Mutating a nanobody against the ArsR2 repressor

The target is ArsR2, an archaeal repressor of the arsenical resistance operon. The binding site brings together the two ends of its chain, where helices and neighboring loops present hydrophobic side chains bordered by charged ones.

Target sequence: MRTDILKAMADETRLGILARLRKGEVCACKLPKLVGTTQPAVSQHLKVLSDSGLVQRRKEGTKRIYSLSPRGAKVLTAVSRW

Starting nanobody sequence: EVQLVESGGGLVQPGGSLRLSCTASGMISRKHFLGWYRQAPGNQRELAATILSGDGTLYADSVKGRFTISRDKNTVYLQMNSLKPEDTAVYYCHLLSLSRRRSSKEYWGQGTQVTVSS

In silico complex, binder last:
Amino acid sequence: MRTDILKAMADETRLGILARLRKGEVCACKLPKLVGTTQPAVSQHLKVLSDSGLVQRRKEGTKRIYSLSPRGAKVLTAVSRW
Amino acid sequence: EVQLVESGGGLVQPGGSLRLSCTASGMISRKHFLGWYRQAPGNQRELAATILSGDGTLYADSVKGRFTISRDKNTVYLQMNSLKPEDTAVYYCHLLSLSRRRSSKEYWGQGTQVTVSS
């Protein structure tokens, strides 16, 4: 397990994003309200999570839809209590 | 500032067990990851096991089922069973503070040697 994954997880907002993604994919546009911050901040957090390989995105029209990557799902499933 | 003091390393035969402990002291944030990394000769330092905030645990695949991480207040323990020669490494206690607005902060212990050899 690489140190960059733990660093990507070592943020309260990013943990909130990951917790939401365990329930299914979500539009990046809905995350600011769900995690209590701004769209620019969410975009920065999503970049950190994407660069660490924990999340992935797809385009749906003009929307960016985020989900856990296969690696992200494996890591989050390995956590015994969240 | 956080200080980490580890102990419990040593020499054991394959199949043996060791228990590492690490006590964290100082200004410890409420939310942090506290656990163990290891570094074998010639290799990069890698995660062995950590406790996430909220008592979740994460293990490297190579140690799953053999190592158990646990915590009592500011002391974290690593019970290492069924030890193999490939577990030979320096084991470092590691604390990673969670951040809402800033980069997370890392703290490392000095390391304790675990040697598994016939």

Residues are numbered sequentially along each chain, not by an antibody scheme. All structures and outcomes here are computed, and none has been checked by experiment.

In the starting model, the binder's F33, Y37, L47, T50 and L96 gather around the target's L6, while its CDR2 loop lies along the target's C-terminal end. The binder's D61 and E106 form salt bridges with the target's K74 and K7, respectively. Each variant is built on the best design so far, called the template, and is compared with it. Mutations are always in the binder.

We begin with T57->H in CDR2, where the threonine hydrogen-bonds to the target's S80. The predicted effect is negative. The histidine only grazes the target's A78, and the binder shifts, gaining a hydrogen bond from its Y37 to the target's D4 but losing packing elsewhere. The bulkier ring probably cannot reproduce the short reach of the threonine hydroxyl.

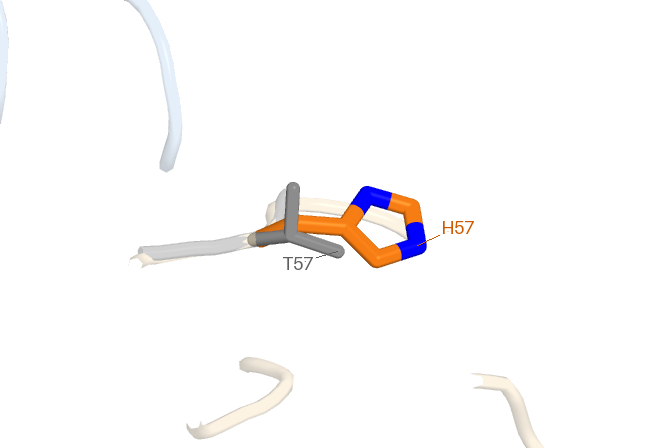
T57->H with the old binder laid onto the new pose, the old side chain gray and the new one orange; target residues, blue in these close-ups, are too distant to be drawn. Only one of the repeated predictions is pictured each time, with dashes for its possible hydrogen bonds; some don't hold up in repeat predictions, and the text doesn't count them.

K31->R lengthens a CDR1 side chain that rests against the target's E12. This has a negative predicted effect. Arginine forms a salt bridge with E12, but the binder's F33 loses the target's A10, and its L96 and E106 stop packing on the target's K7. An attractive charge pair seems not to repay the packing lost around it.

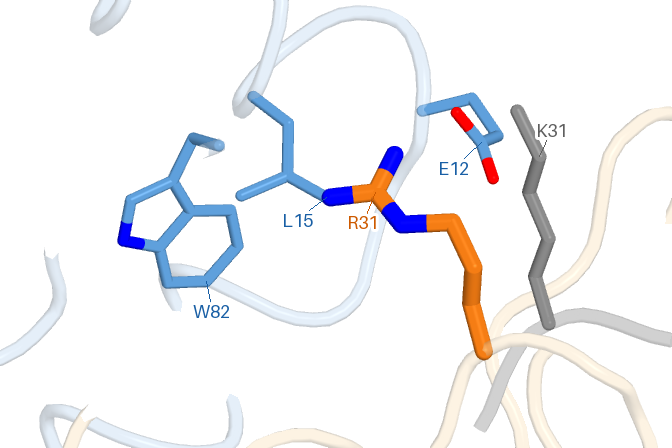
K31->R with the target's E12, L15 and W82.

In CDR2, D55->E extends an aspartate that packs against the target's R81. The prediction is negative. The glutamate finds no lasting partner, and the shifted pose loses the salt bridge to the target's K74. The charge is unchanged, so side-chain length or loop shape is the likelier cause.

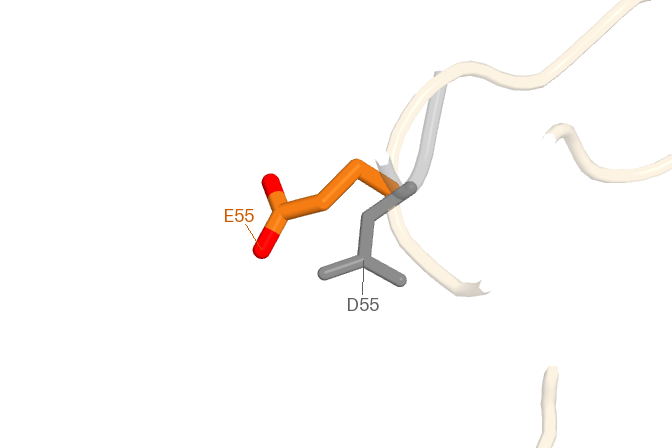
D55->E, with the old binder laid onto the new pose and no target residue near enough to draw.

The CDR3 residue S104 only brushes the target's K7 and A10. For S104->D, the predicted effect is negative. The aspartate skims A10 without pairing with K7, and the binder moves, giving up contacts with the target's E12 and R81. A nearby lysine does not guarantee a salt bridge.

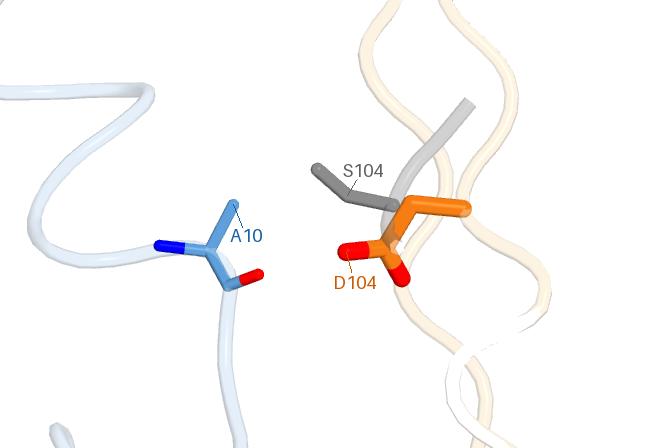
S104->D beside the target's A10, with the old binder laid onto the new pose.

Y59->F removes the hydroxyl from a CDR2 tyrosine that has no steady contact with the target. The predicted effect is neutral, and the template stays. Phenylalanine is just as uninvolved, although the binder's L47 and L52 lose some packing. The hydroxyl appears to matter little.

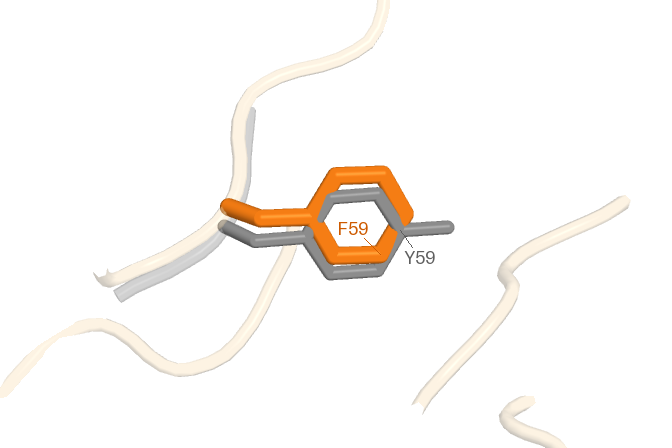
Y59->F, with no target residue close enough to be drawn.

S104->W puts a large aromatic ring in place of the serine at the fringe of the target's K7 and A10. The result is predicted to be negative. Tryptophan packs on the target's A10 and W82, and other binder residues also reach W82, but the pose shifts and contacts with the target's E12, R81 and K74 go. The new packing may come at the cost of the overall fit.

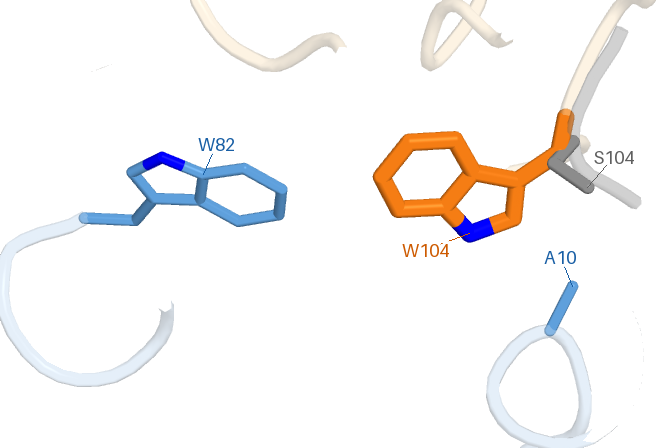
S104->W with the target's A10 and W82, the old binder laid onto the new pose.

L96 in CDR3 sits against the target's L6, K7 and A10, and L96->Y makes it larger and aromatic. The predicted effect comes out negative. Tyrosine touches the same residues, yet the binder is displaced and loses its K74 salt bridge and its packing on the target's E12. This spot probably suits the size and shape of leucine better.

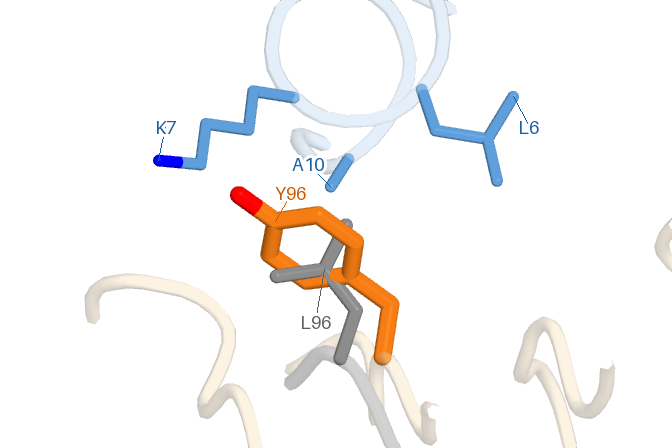
L96->Y against the target's L6, K7 and A10.

L58->P replaces a CDR2 leucine that packs on the target's M1. Here the predicted effect is strongly negative. No reliable binding pose emerges, so there are no new contacts to read. Proline restricts the backbone and lacks an amide hydrogen, which could distort this stretch of the binder.

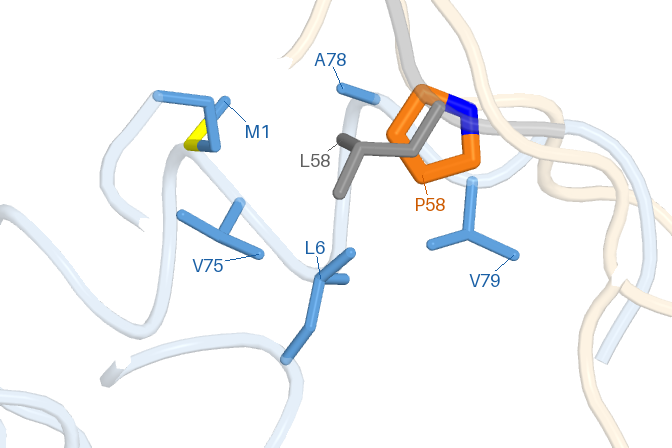
L58->P laid onto the earlier design's pose, with the target's M1, L6, V75, A78 and V79.

F33->Q exchanges a CDR1 ring that covers the target's L6, M9 and A10 for a polar amide. The change is negative in the prediction. Glutamine hydrogen-bonds to the backbone of M9 and still touches A10, but no longer packs on L6. A hydrogen bond is apparently a poor trade for covering this hydrophobic patch.

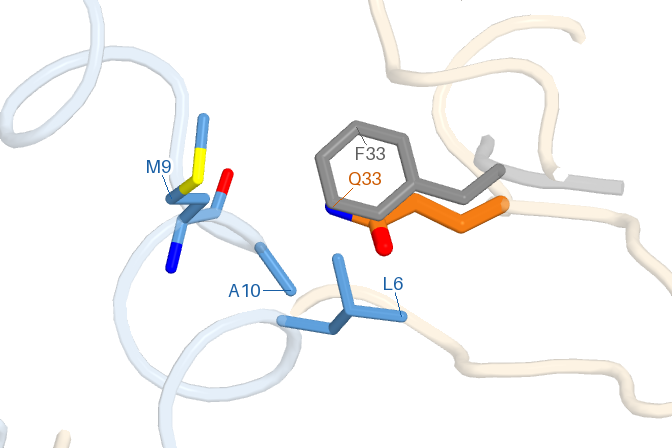
F33->Q with the target's L6, M9 and A10.

G56 in CDR2 lies in faint contact with the target's V79, S80 and R81, and G56->E gives it an acidic side chain. A negative effect is predicted. The binder adopts a different pose, with the glutamate against the target's K74. The original arrangement may depend on the small size or backbone freedom of glycine.

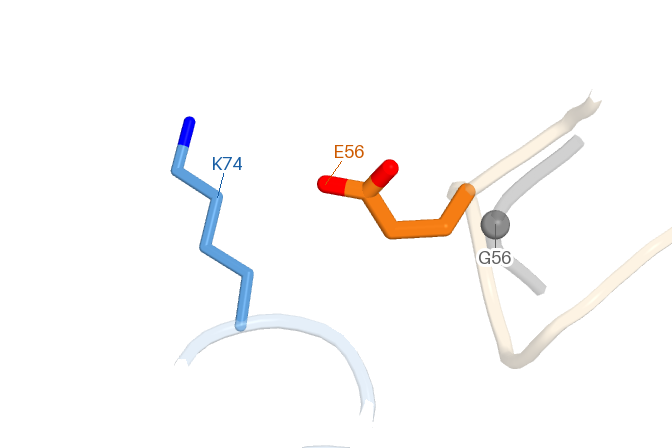
G56->E next to the target's K74, with the old binder laid onto the new pose.

L96->E introduces a charge where leucine meets the target's L6, K7 and A10. Its predicted effect is negative by a wide margin, and the complex has no dependable pose. Although K7 offers an opposite charge, burying a carboxylate beside L6 and A10 is probably costly. Together with the tyrosine variant, this suggests that both shape and hydrophobicity matter here.

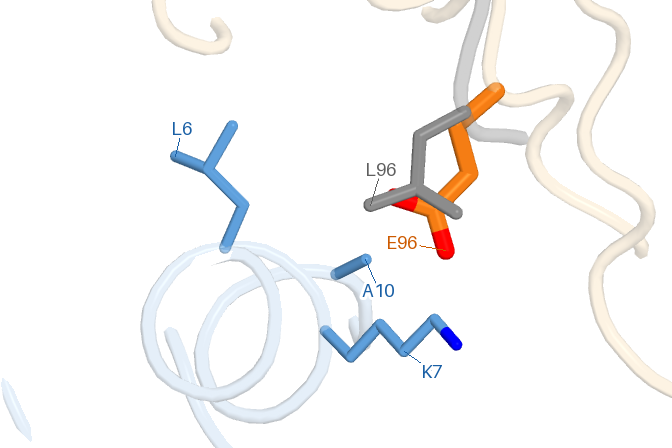
L96->E laid onto the earlier design's pose, with the target's L6, K7 and A10.

G54->D alters a CDR2 glycine that makes no consistent contact with the target. The predicted outcome is negative. Aspartate makes none either, but the binder slides and loses packing on the target's A10, E12 and R81. Direct contacts do not explain this, though the glycine may help shape the loop.

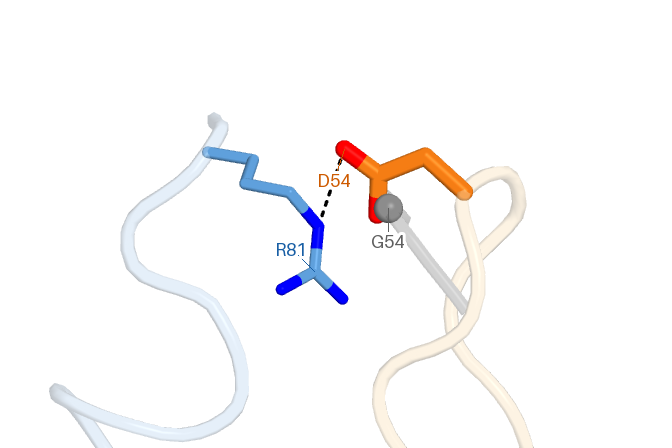
G54->D near the target's R81, with the old binder laid onto the new pose.

In CDR3, S99->L replaces a serine that lightly touches the target's A10 and D11. The effect on the modelled interface is negative. Leucine only grazes the target's E12, and in the shifted pose the binder's F33 leaves the target's M9 and A10. A larger hydrophobic group seems to find little to cover at this acidic edge.

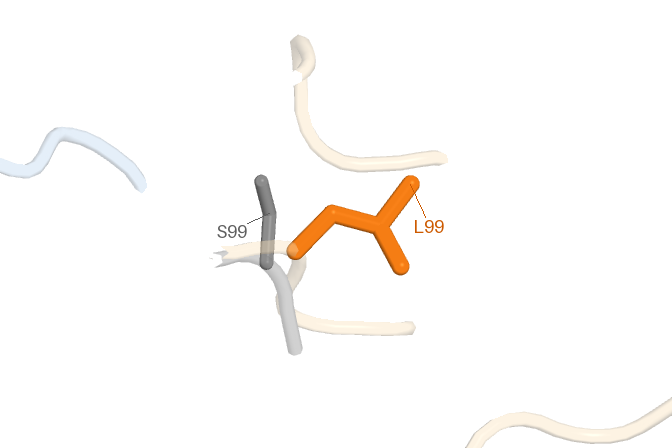
S99->L, with the old binder laid onto the new pose and no target residue within drawing range.

S104->V tries a small, branched side chain in place of the serine that skirts the target's K7 and A10. The predicted effect is negative. Valine packs on A10, but in a different binding pose. Acidic, aromatic and aliphatic replacements have all moved the binder, which suggests that serine fits this position in a way its sparse contacts do not reveal.

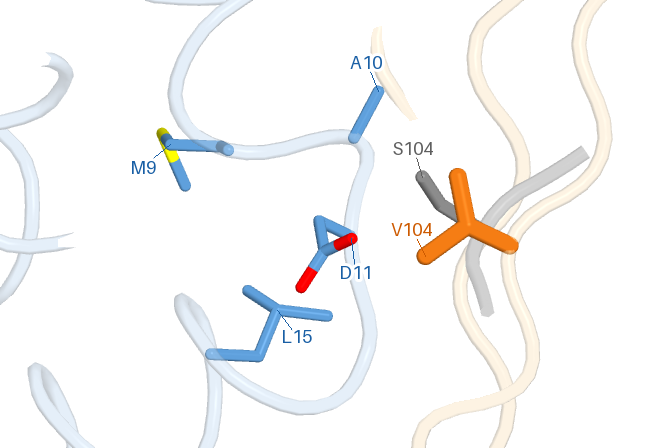
S104->V with the target's M9, A10, D11 and L15, the old binder laid onto the new pose.

L98->V shortens a CDR3 leucine that packs on the target's A10 and L15. The predicted effect is positive, and this variant becomes the template. Valine gives up L15 and lies along the target's A10, D11 and E12. The binder's T57 gains backbone hydrogen bonding to the target's S80, though some packing on the target's L6, K7 and W82 is lost. The shorter side chain plausibly lets CDR3 settle closer to the target's loop.

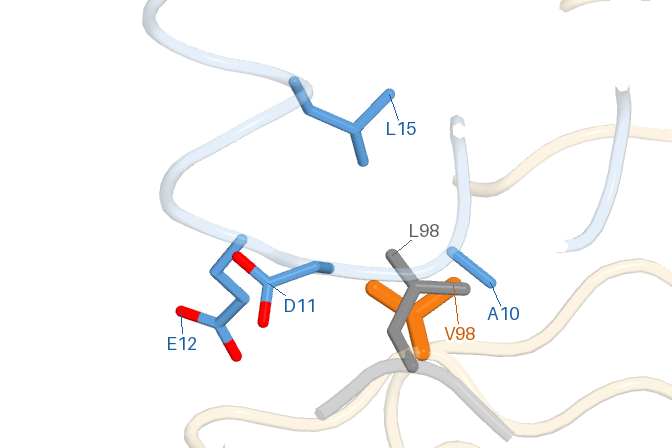
L98->V with the target's A10, D11, E12 and L15.

T57->H is now made on the V98 template, where the threonine is tied to the target's S80 by hydrogen bonds that include the backbone. The predicted effect is neutral, so the mutation is not kept. Histidine merely brushes the target's A78 and V79, while the binder's L47 and L52 regain the target's L6 and W82, respectively. The S80 bond is lost in both backgrounds, but here the recovered packing may offset it.

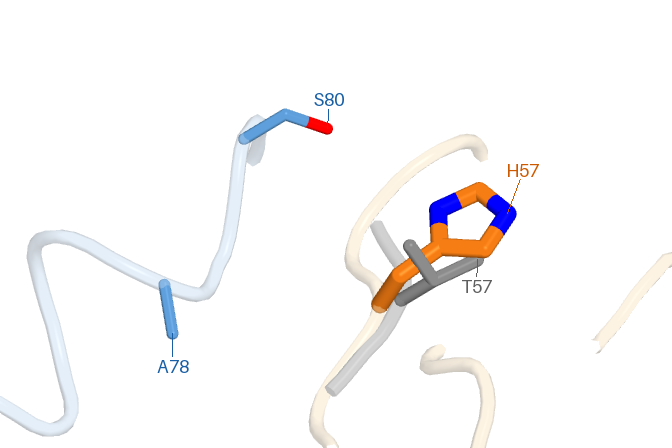
T57->H on the V98 template, with the target's A78 and S80.

K31->R is also tried on this template, whose lysine packs on the target's E12. The prediction shows essentially no change, and lysine stays. Arginine both packs on E12 and forms a salt bridge with it, but CDR2 loses contact with the target's V79 and backbone bonding to S80. In both backgrounds, losses elsewhere seem to use up whatever the charge pair offers.

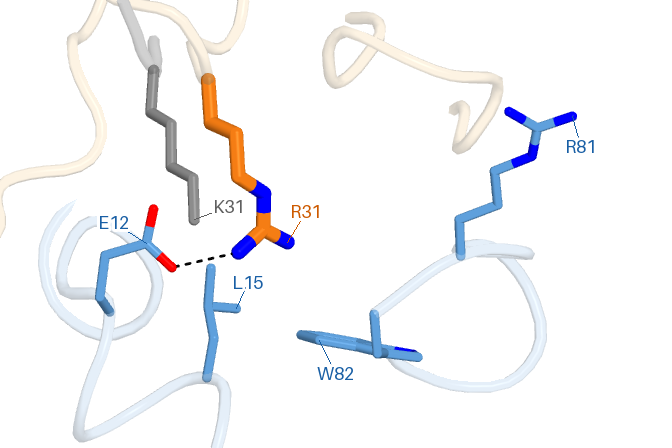
K31->R on the V98 template, with the target's E12, L15, R81 and W82.

L52->A trims a CDR2 leucine that rests on the target's V79. The effect is predicted to be positive, and the mutation is carried forward. The pose shifts so that alanine packs on the target's W82, as do the binder's K31 and F33, while its Y37 hydrogen-bonds to the target's D4. Some packing on the target's T3 and A10 is lost, along with backbone pairing to S80. Removing bulk probably makes room for the tryptophan ring between CDR1 and CDR2.

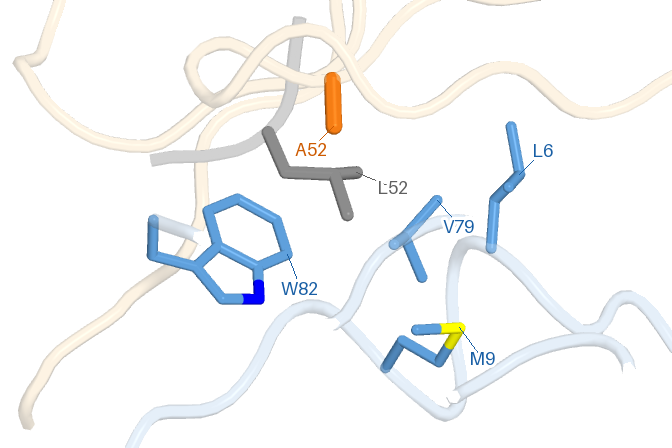
L52->A with the target's L6, M9, V79 and W82.

The best design overall carries L52->A + L98->V. Its predicted interface is far better than that of the starting nanobody, although confidence in the model is only moderate.

Final nanobody sequence: EVQLVESGGGLVQPGGSLRLSCTASGMISRKHFLGWYRQAPGNQRELAATIASGDGTLYADSVKGRFTISRDKNTVYLQMNSLKPEDTAVYYCHLLSVSRRRSSKEYWGQGTQVTVSS

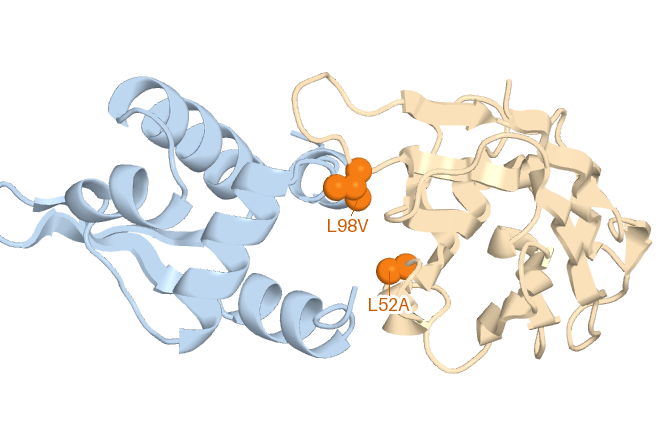
The whole final complex, with the target pale blue, the binder pale orange and the mutated side chains A52 and V98 as orange spheres.

For this target, the predictions favor hydrophobic cover over L6, M9 and A10. The binder supplies it with an aromatic F33 and an aliphatic L96, supported around L6 by Y37, L47 and T50, while its L58 covers the target's V75 and V79. Small nonpolar side chains are preferred at binder positions 52 and 98, where they join K31 and F33 around the target's W82. At the rim, the binder's K31 pairs with the target's E12 and its E106 with the target's K7, and its S99 makes backbone hydrogen bonds to the target's A10 and E12.

The predictions most strongly disfavor a charge at binder position 96 and proline at 58. They also argue against tyrosine at 96, glutamine at 33, acidic replacements for G54 and G56, a longer acid at 55, and enlarging S99 or S104. Contacts with the target's D4 and W82 also appear in variants that fare worse, so they are not sufficient alone. The favored changes remove a little bulk while keeping the hydrophobic center covered.